Interviewer: What surface of the target does this nanobody cover? The target is a predicted HicB-family nuclease of the RNase H fold, from Gammaproteobacteria.

Target sequence: MNAQDYGITVRRVIEEGEPCFEARVRELPDVVEYADTFEEAYELAIDTIETTAEALAEQGRAMPGPQPPADDFSGRITLRVPKTLHRALAHLAEDEGVSLNQHIVTVLSYCQNAPYGAGTPES

Starting nanobody: EVQLLESGGGEVQPGGSLRLSCAASGFKFRLADMHWYRQAPGKQREWVSTIDTDGSTEYASSVKGRFTISRDNAKNTLYLQMSSLRAEDTAVYYCAKVVLILELGVVANYWGQGTLVTVKP

Backbone model:
Amino acid sequence: MNAQDYGITVRRVIEEGEPCFEARVRELPDVVEYADTFEEAYELAIDTIETTAEALAEQGRAMPGPQPPADDFSGRITLRVPKTLHRALAHLAEDEGVSLNQHIVTVLSYCQNAPYGAGTPES
Amino acid sequence: EVQLLESGGGEVQPGGSLRLSCAASGFKFRLADMHWYRQAPGKQREWVSTIDTDGSTEYASSVKGRFTISRDNAKNTLYLQMSSLRAEDTAVYYCAKVVLILELGVVANYWGQGTLVTVKP
Repeated sequence: MNAQDYGITVRRVIEEGEPCFEARVRELPDVVEYADTFEEAYELAIDTIETTAEALAEQGRAMPGPQPPADDFSGRITLRVPKTLHRALAHLAEDEGVSLNQHIVTVLSYCQNAPYGAGTPES
Repeated sequence: EVQLLESGGGEVQPGGSLRLSCAASGFKFRLADMHWYRQAPGKQREWVSTIDTDGSTEYASSVKGRFTISRDNAKNTLYLQMSSLRAEDTAVYYCAKVVLILELGVVANYWGQGTLVTVKP
């Protein structure tokens, strides 16, 4: 087990009106450590991961391994389209009583996938 | 690195008083809950008292009304004022920083070396 492989996040925060650094461990949500510097906060997170593994080992239990971050595709895409296409999409969205964004999602879903209940465009 | 250094132990007669101190470094002391534990000879370590970050305190029933936990955040120091001491209070007293990992049902503990309190019979 290598504590450096865990999802450690260190951020500057204001706690009770004083700046400090907060370290969190993604795989261990109960772990929150505070220190005066980035390096101290990171080191505390490492120490607590290792101490947790030792406590589990004393009970004959294995430390849960590090996990990759969840996929975080935002769902946000930026496109450039011809003005005539933009106008057509906006008019179609208005005619259907939906937002431009909702109409675009419906069109893309229909064109991307064969209908399977969830991908069928709605009128 | 977390460092906890207890002091103030010694010998005392029944009914006497002692004040224990714990110098802390390596973490943001004022943002951590702090604890006292003790271990009598031949027994398991037991919780004595806790003080949280807002100054709220809790005590084991065996010491409530006789011991007072306090903290000085400017000096990074934890205290235990012990009064009306009894022979059963004889133990090594430990300052502790504790991280509870509820999801796993374990505790990551940081201890000092301890300070011995002996109450003469």

Designer: Its CDR1 loop covers acidic strands and loops, while CDR3 lies along a neighboring helix. All structures and binding effects here are computed, with nothing measured experimentally. Numbering runs sequentially along each chain, without an antibody scheme. Each step modifies the baseline, the best design so far.

Interviewer: What does N109A do in CDR3?

Designer: N109 only grazes target T51. The mutation ranks better and joins the baseline. Alanine grazes T51 too, so local contacts don't explain the gain, though elsewhere binder V107 gains a backbone hydrogen bond to target Q59.

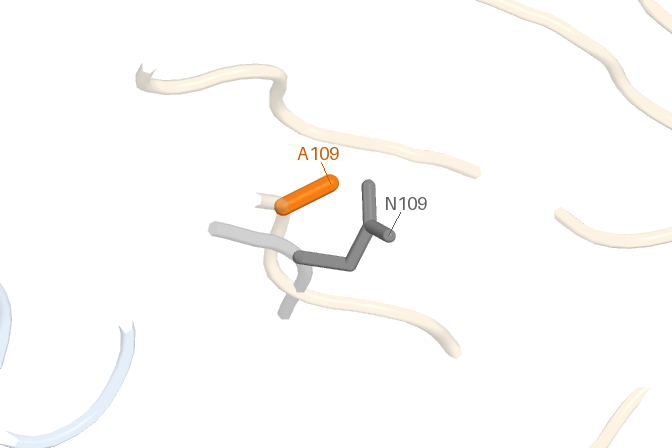
N109A, with no target residue near enough to draw; close-ups show old side chains gray, new ones orange and target residues blue. In every panel, a dashed line is a polar contact in that particular model; the text goes by what most predictions agree on, which may be fewer bonds.

Interviewer: And K28N/A108Q?

Designer: K28, in CDR1, forms a salt bridge with target D36 and contacts C20, Y34 and A35; A108 rests against target T52. Predicted binding is greatly reduced. N28 hydrogen-bonds to D36, and Q108 to target T51. Lost charge pairing or added bulk against the helix could be responsible.

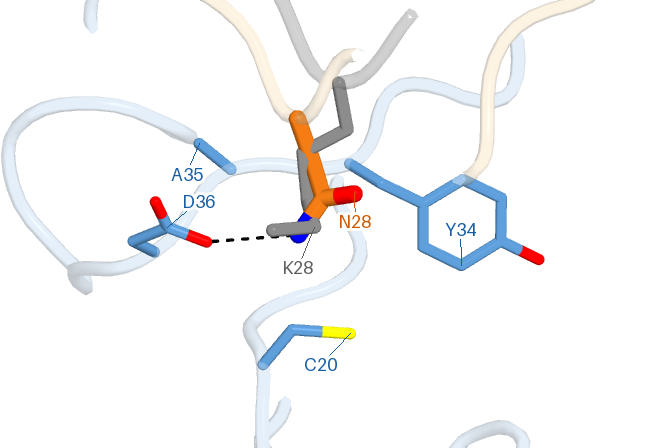
K28N with target C20, Y34, A35 and D36.

Interviewer: What about V107I/Y110P?

Designer: V107's backbone bonds to target Q59, while Y110 lies across target D47, T48 and T51, hydrogen-bonding to the first two. The pair ranks worse. Both replacements merely brush the helix and the pose shifts, plausibly because the ring is missing.

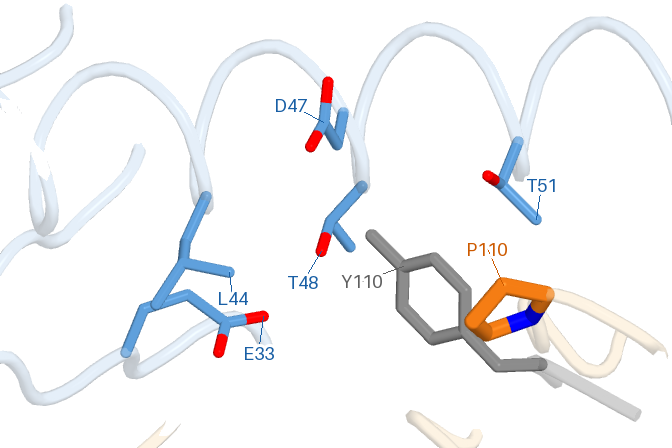
Y110P with target D47, T48 and T51.

Interviewer: How does L102A fare?

Designer: L102 leans on target L56 and R61. Predicted binding is essentially unchanged, and the baseline stays. A102 makes a backbone hydrogen bond to target D30, which may offset the lost packing.

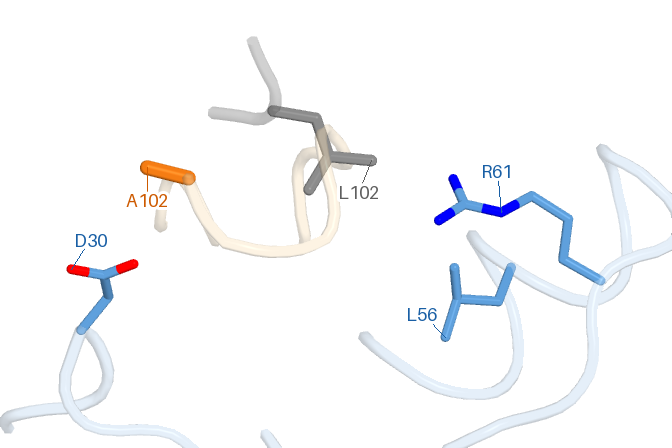
L102A with target D30, L56 and R61.

Interviewer: And G26Y/V99R?

Designer: G26 skims target L44, and V99 sits against target T48. This scores below the baseline. Y26 makes little contact, while R99 hydrogen-bonds to the backbone of target V32. A long, charged side chain may suit that spot poorly, but neither mutation is isolated.

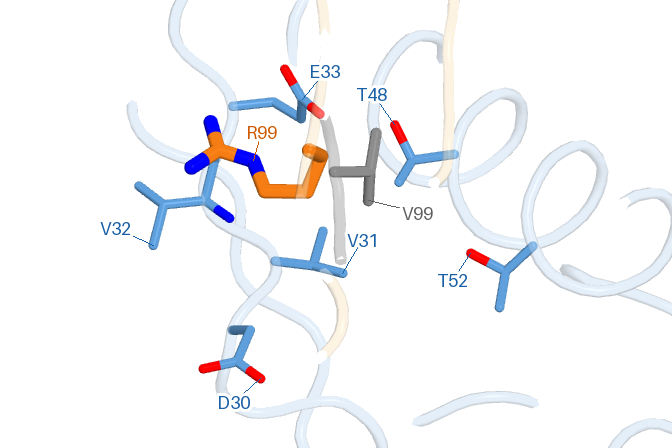
V99R with target V32 and T48.

Interviewer: What happens with L100Y?

Designer: L100 contacts target D30 and L56. The mutation is computed to be unfavorable. Tyrosine hardly reaches D30, suggesting that the rigid ring fits less well than leucine.

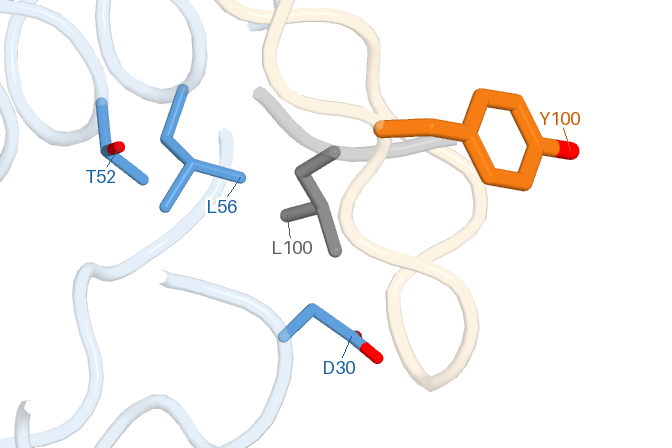
L100Y with target D30, T52 and L56.

Interviewer: And V106S/Y110S?

Designer: V106 touches target Q59, and Y110 spans its patch of helix. This design is less likely to bind, by the model. S106 hydrogen-bonds to Q59, but S110 only grazes target T51. A small hydroxyl side chain probably cannot replace the ring's broad surface.

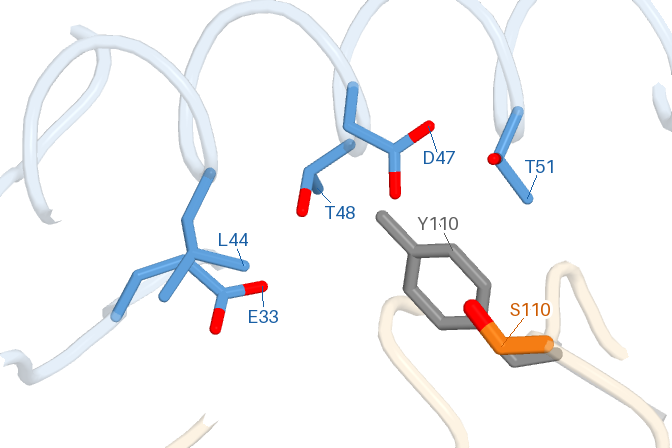
Y110S with target D47, T48 and T51.

Interviewer: What about V99I/L104D?

Designer: V99 contacts target T48, while L104 has no lasting partner. Predicted binding is improved, and both mutations carry forward. I99 reaches target T51 as well as T48, and D104 forms a salt bridge with target R61. Fuller packing, charge pairing or both may help.

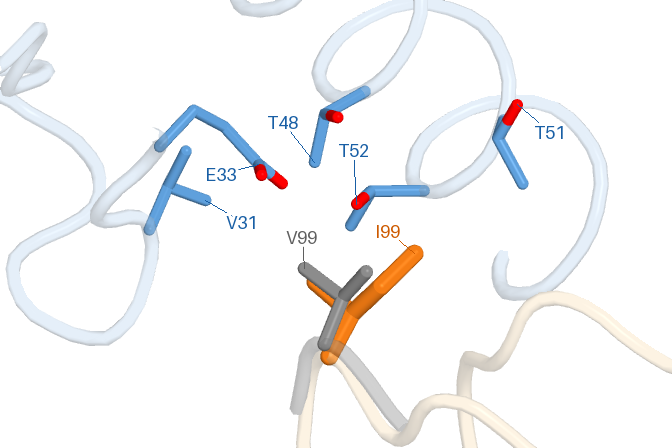
V99I with target T48, T51 and T52.

Interviewer: How about R30L/Y110V?

Designer: R30, in CDR1, makes salt bridges with target E16 and E18; Y110 still covers the helix. The step ranks worse. L30 scarcely meets the glutamates, and V110 only brushes target T51. Losing either the charge or the ring could explain it.

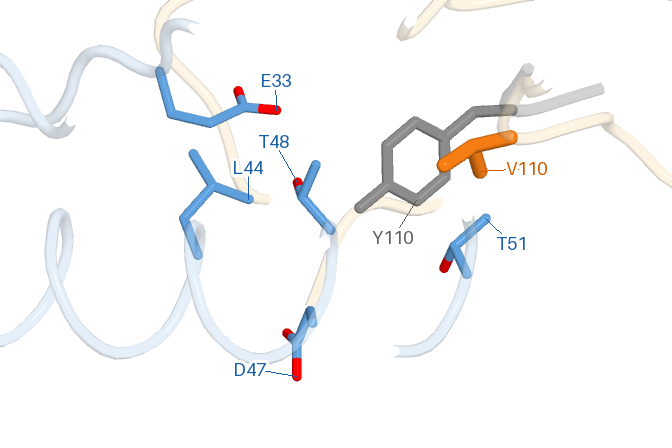
Y110V with target D47, T48 and T51.

Interviewer: And Y110F?

Designer: Tyrosine both lies against and hydrogen-bonds to target D47 and T48. The mutation ranks about level and is not kept. Phenylalanine retains the packing against target D47, T48 and T51 without those bonds, suggesting that the ring matters more than the hydroxyl.

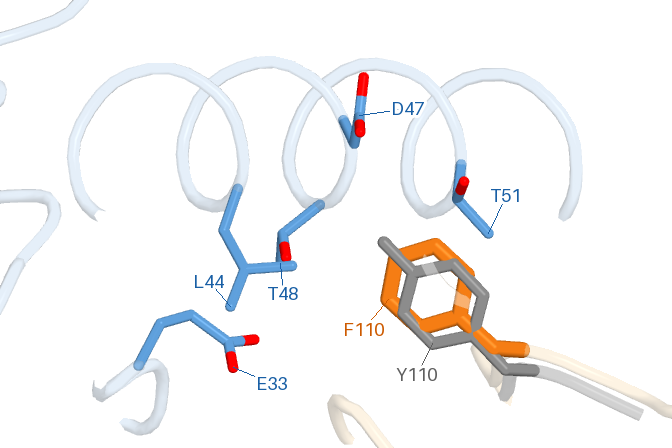
Y110F with target D47, T48 and T51.

Interviewer: What does L102S/E103G do?

Designer: L102 rests on target R61, and E103 has no persistent contact. Predicted binding is about the same, so the baseline stands. S102 only skims R61 and G103 finds no partner, implying that the original side chains contribute little here.

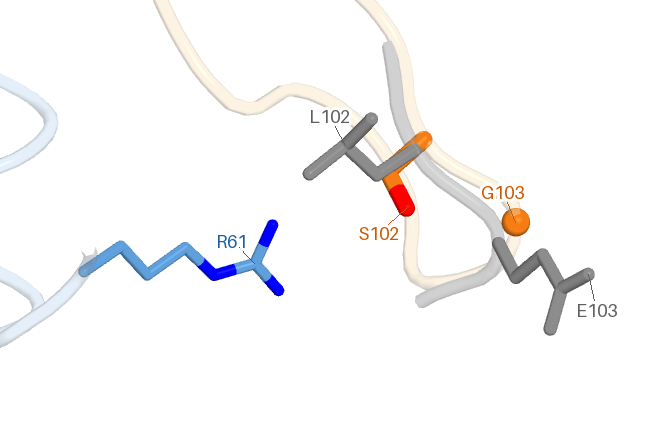
L102S/E103G with target R61.

Interviewer: And K28W?

Designer: K28 pairs with target D36 and touches Y34 and A35. Tryptophan scores below it, despite keeping the packing, adding target C20 and hydrogen-bonding to D36. As with asparagine, a neutral hydrogen bond seems a poor substitute for the salt bridge.

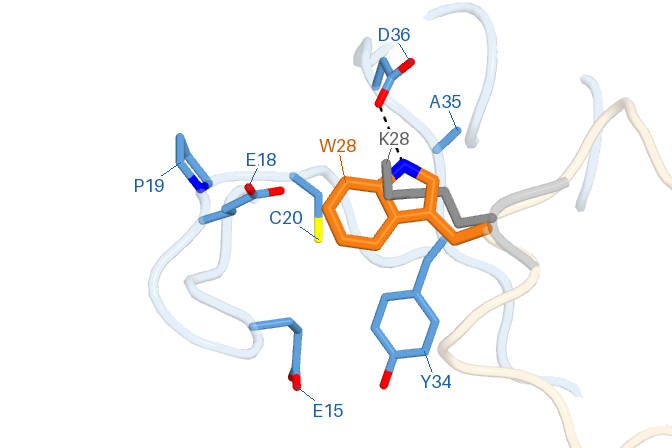
K28W with target C20, Y34, A35 and D36.

Interviewer: What about E103G/V106G?

Designer: Neither residue holds a steady contact in this baseline. The pair is computed to be favorable and is kept. G103 makes a backbone hydrogen bond to target R61, and G106 brushes target Q59 and R61. Binder L102 gains contact with target L56, while binder D104 loses its salt bridge. Glycine's flexibility may let the loop settle differently, though neither mutation can be credited alone.

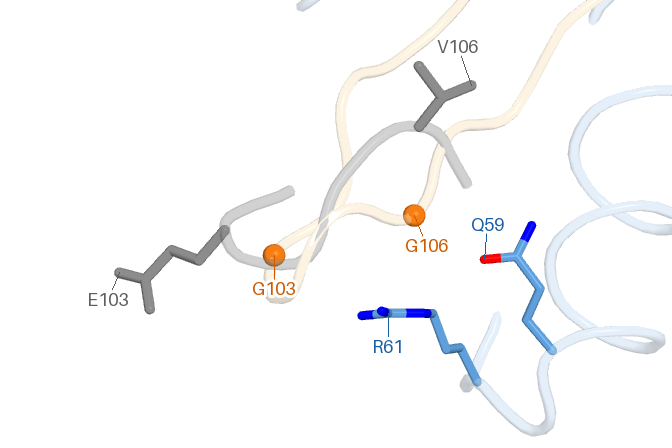
E103G/V106G with target Q59 and R61.

Interviewer: How does R30Y/I99L fare?

Designer: R30 pairs with target E16 and E18, and I99 contacts target T48 and T51. Predicted binding is reduced. L99 keeps both threonine contacts, whereas Y30 simply rests on E16. The lost salt bridges are the likelier cause, although leucine's shape may contribute.

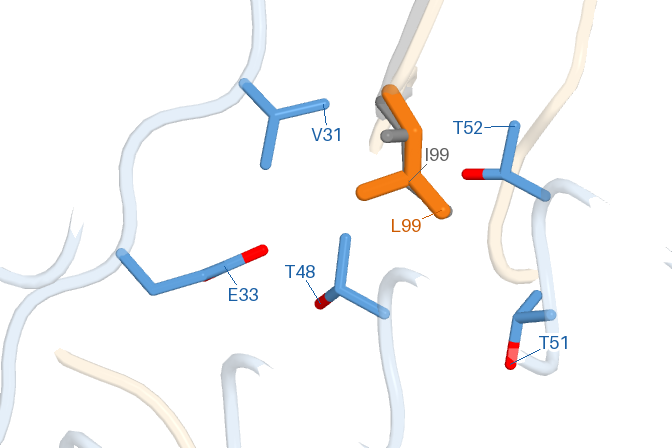
I99L with target T48, T51 and T52.

Interviewer: And L100H/V107E?

Designer: L100 touches target D30, and V107's backbone bonds to target Q59. This ranks worse. E107 keeps that bond, but H100 hardly meets D30. Target R61 regains its salt bridge with binder D104 and loses its bond to binder G103. Poorer packing or this rearrangement may be the cost.

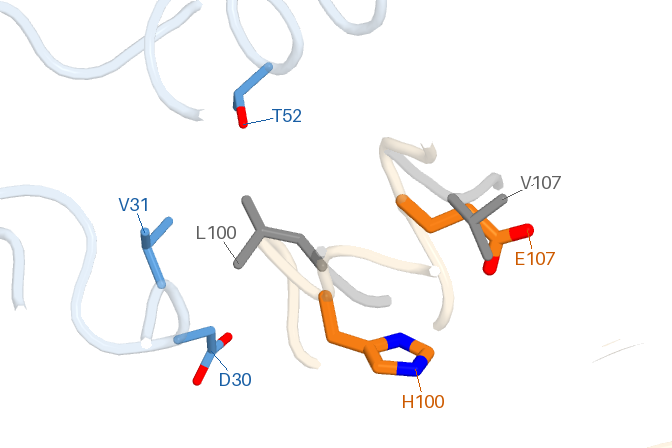
L100H/V107E with target D30, V31 and T52.

Interviewer: What happens with L100Y/L102M?

Designer: L100 contacts target D30, and L102 contacts target L56 and R61. The pair scores below the baseline. Both replacements keep those partners, so their contacts don't explain the drop. R61 again switches from binder G103 to D104, hinting at a disturbed loop.

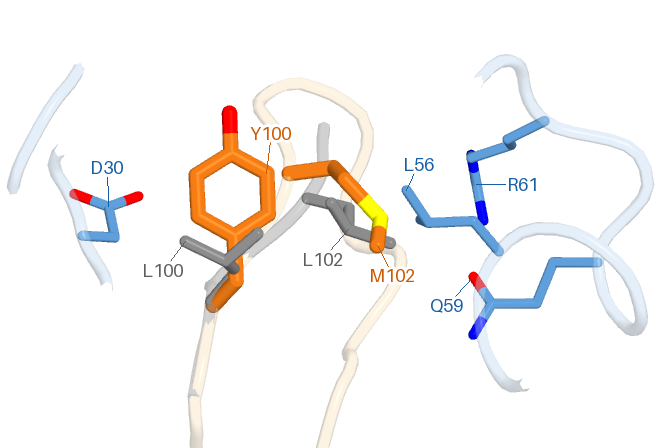
L100Y/L102M with target D30, L56, Q59 and R61, the old binder laid onto the new pose.

Interviewer: Which design is best overall?

Designer: The one carrying V99I/E103G/L104D/V106G/N109A. It ranks far better than the start, and its interface is predicted with confidence.

Its sequence: EVQLLESGGGEVQPGGSLRLSCAASGFKFRLADMHWYRQAPGKQREWVSTIDTDGSTEYASSVKGRFTISRDNAKNTLYLQMSSLRAEDTAVYYCAKVILILGDGGVAAYWGQGTLVTVKP

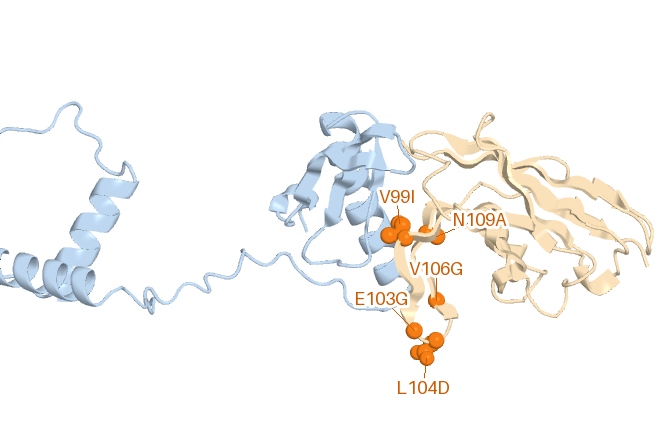
The whole final complex, target pale blue and binder pale orange, with side chains that differ from the start as orange spheres.

Interviewer: So what does this target want from a binder?

Designer: In CDR1, the predictions favor positive charges facing the acidic patch: K28 against target D36, and R30 against target E16 and E18. Binder L31 on target Y34 and binder K97 paired with target E33 also belong to the interface, though no step varies them.

In CDR3, they favor an aromatic ring at 110 over target D47, T48 and T51, with aliphatic side chains nearby: isoleucine at 99, leucine at 100 and alanine at 109. Position 102 tolerates smaller residues. The favored loop has glycines at 103 and 106 and backbone hydrogen bonds to target Q59 and R61. The evidence for 30, 99 and the glycines comes only from paired mutations.

By the model, the things to avoid are neutralizing 28 or 30, removing the aromatic ring at 110 and putting one at 100. Arginine at 99 and glutamine at 108 are also suspect, with less certainty.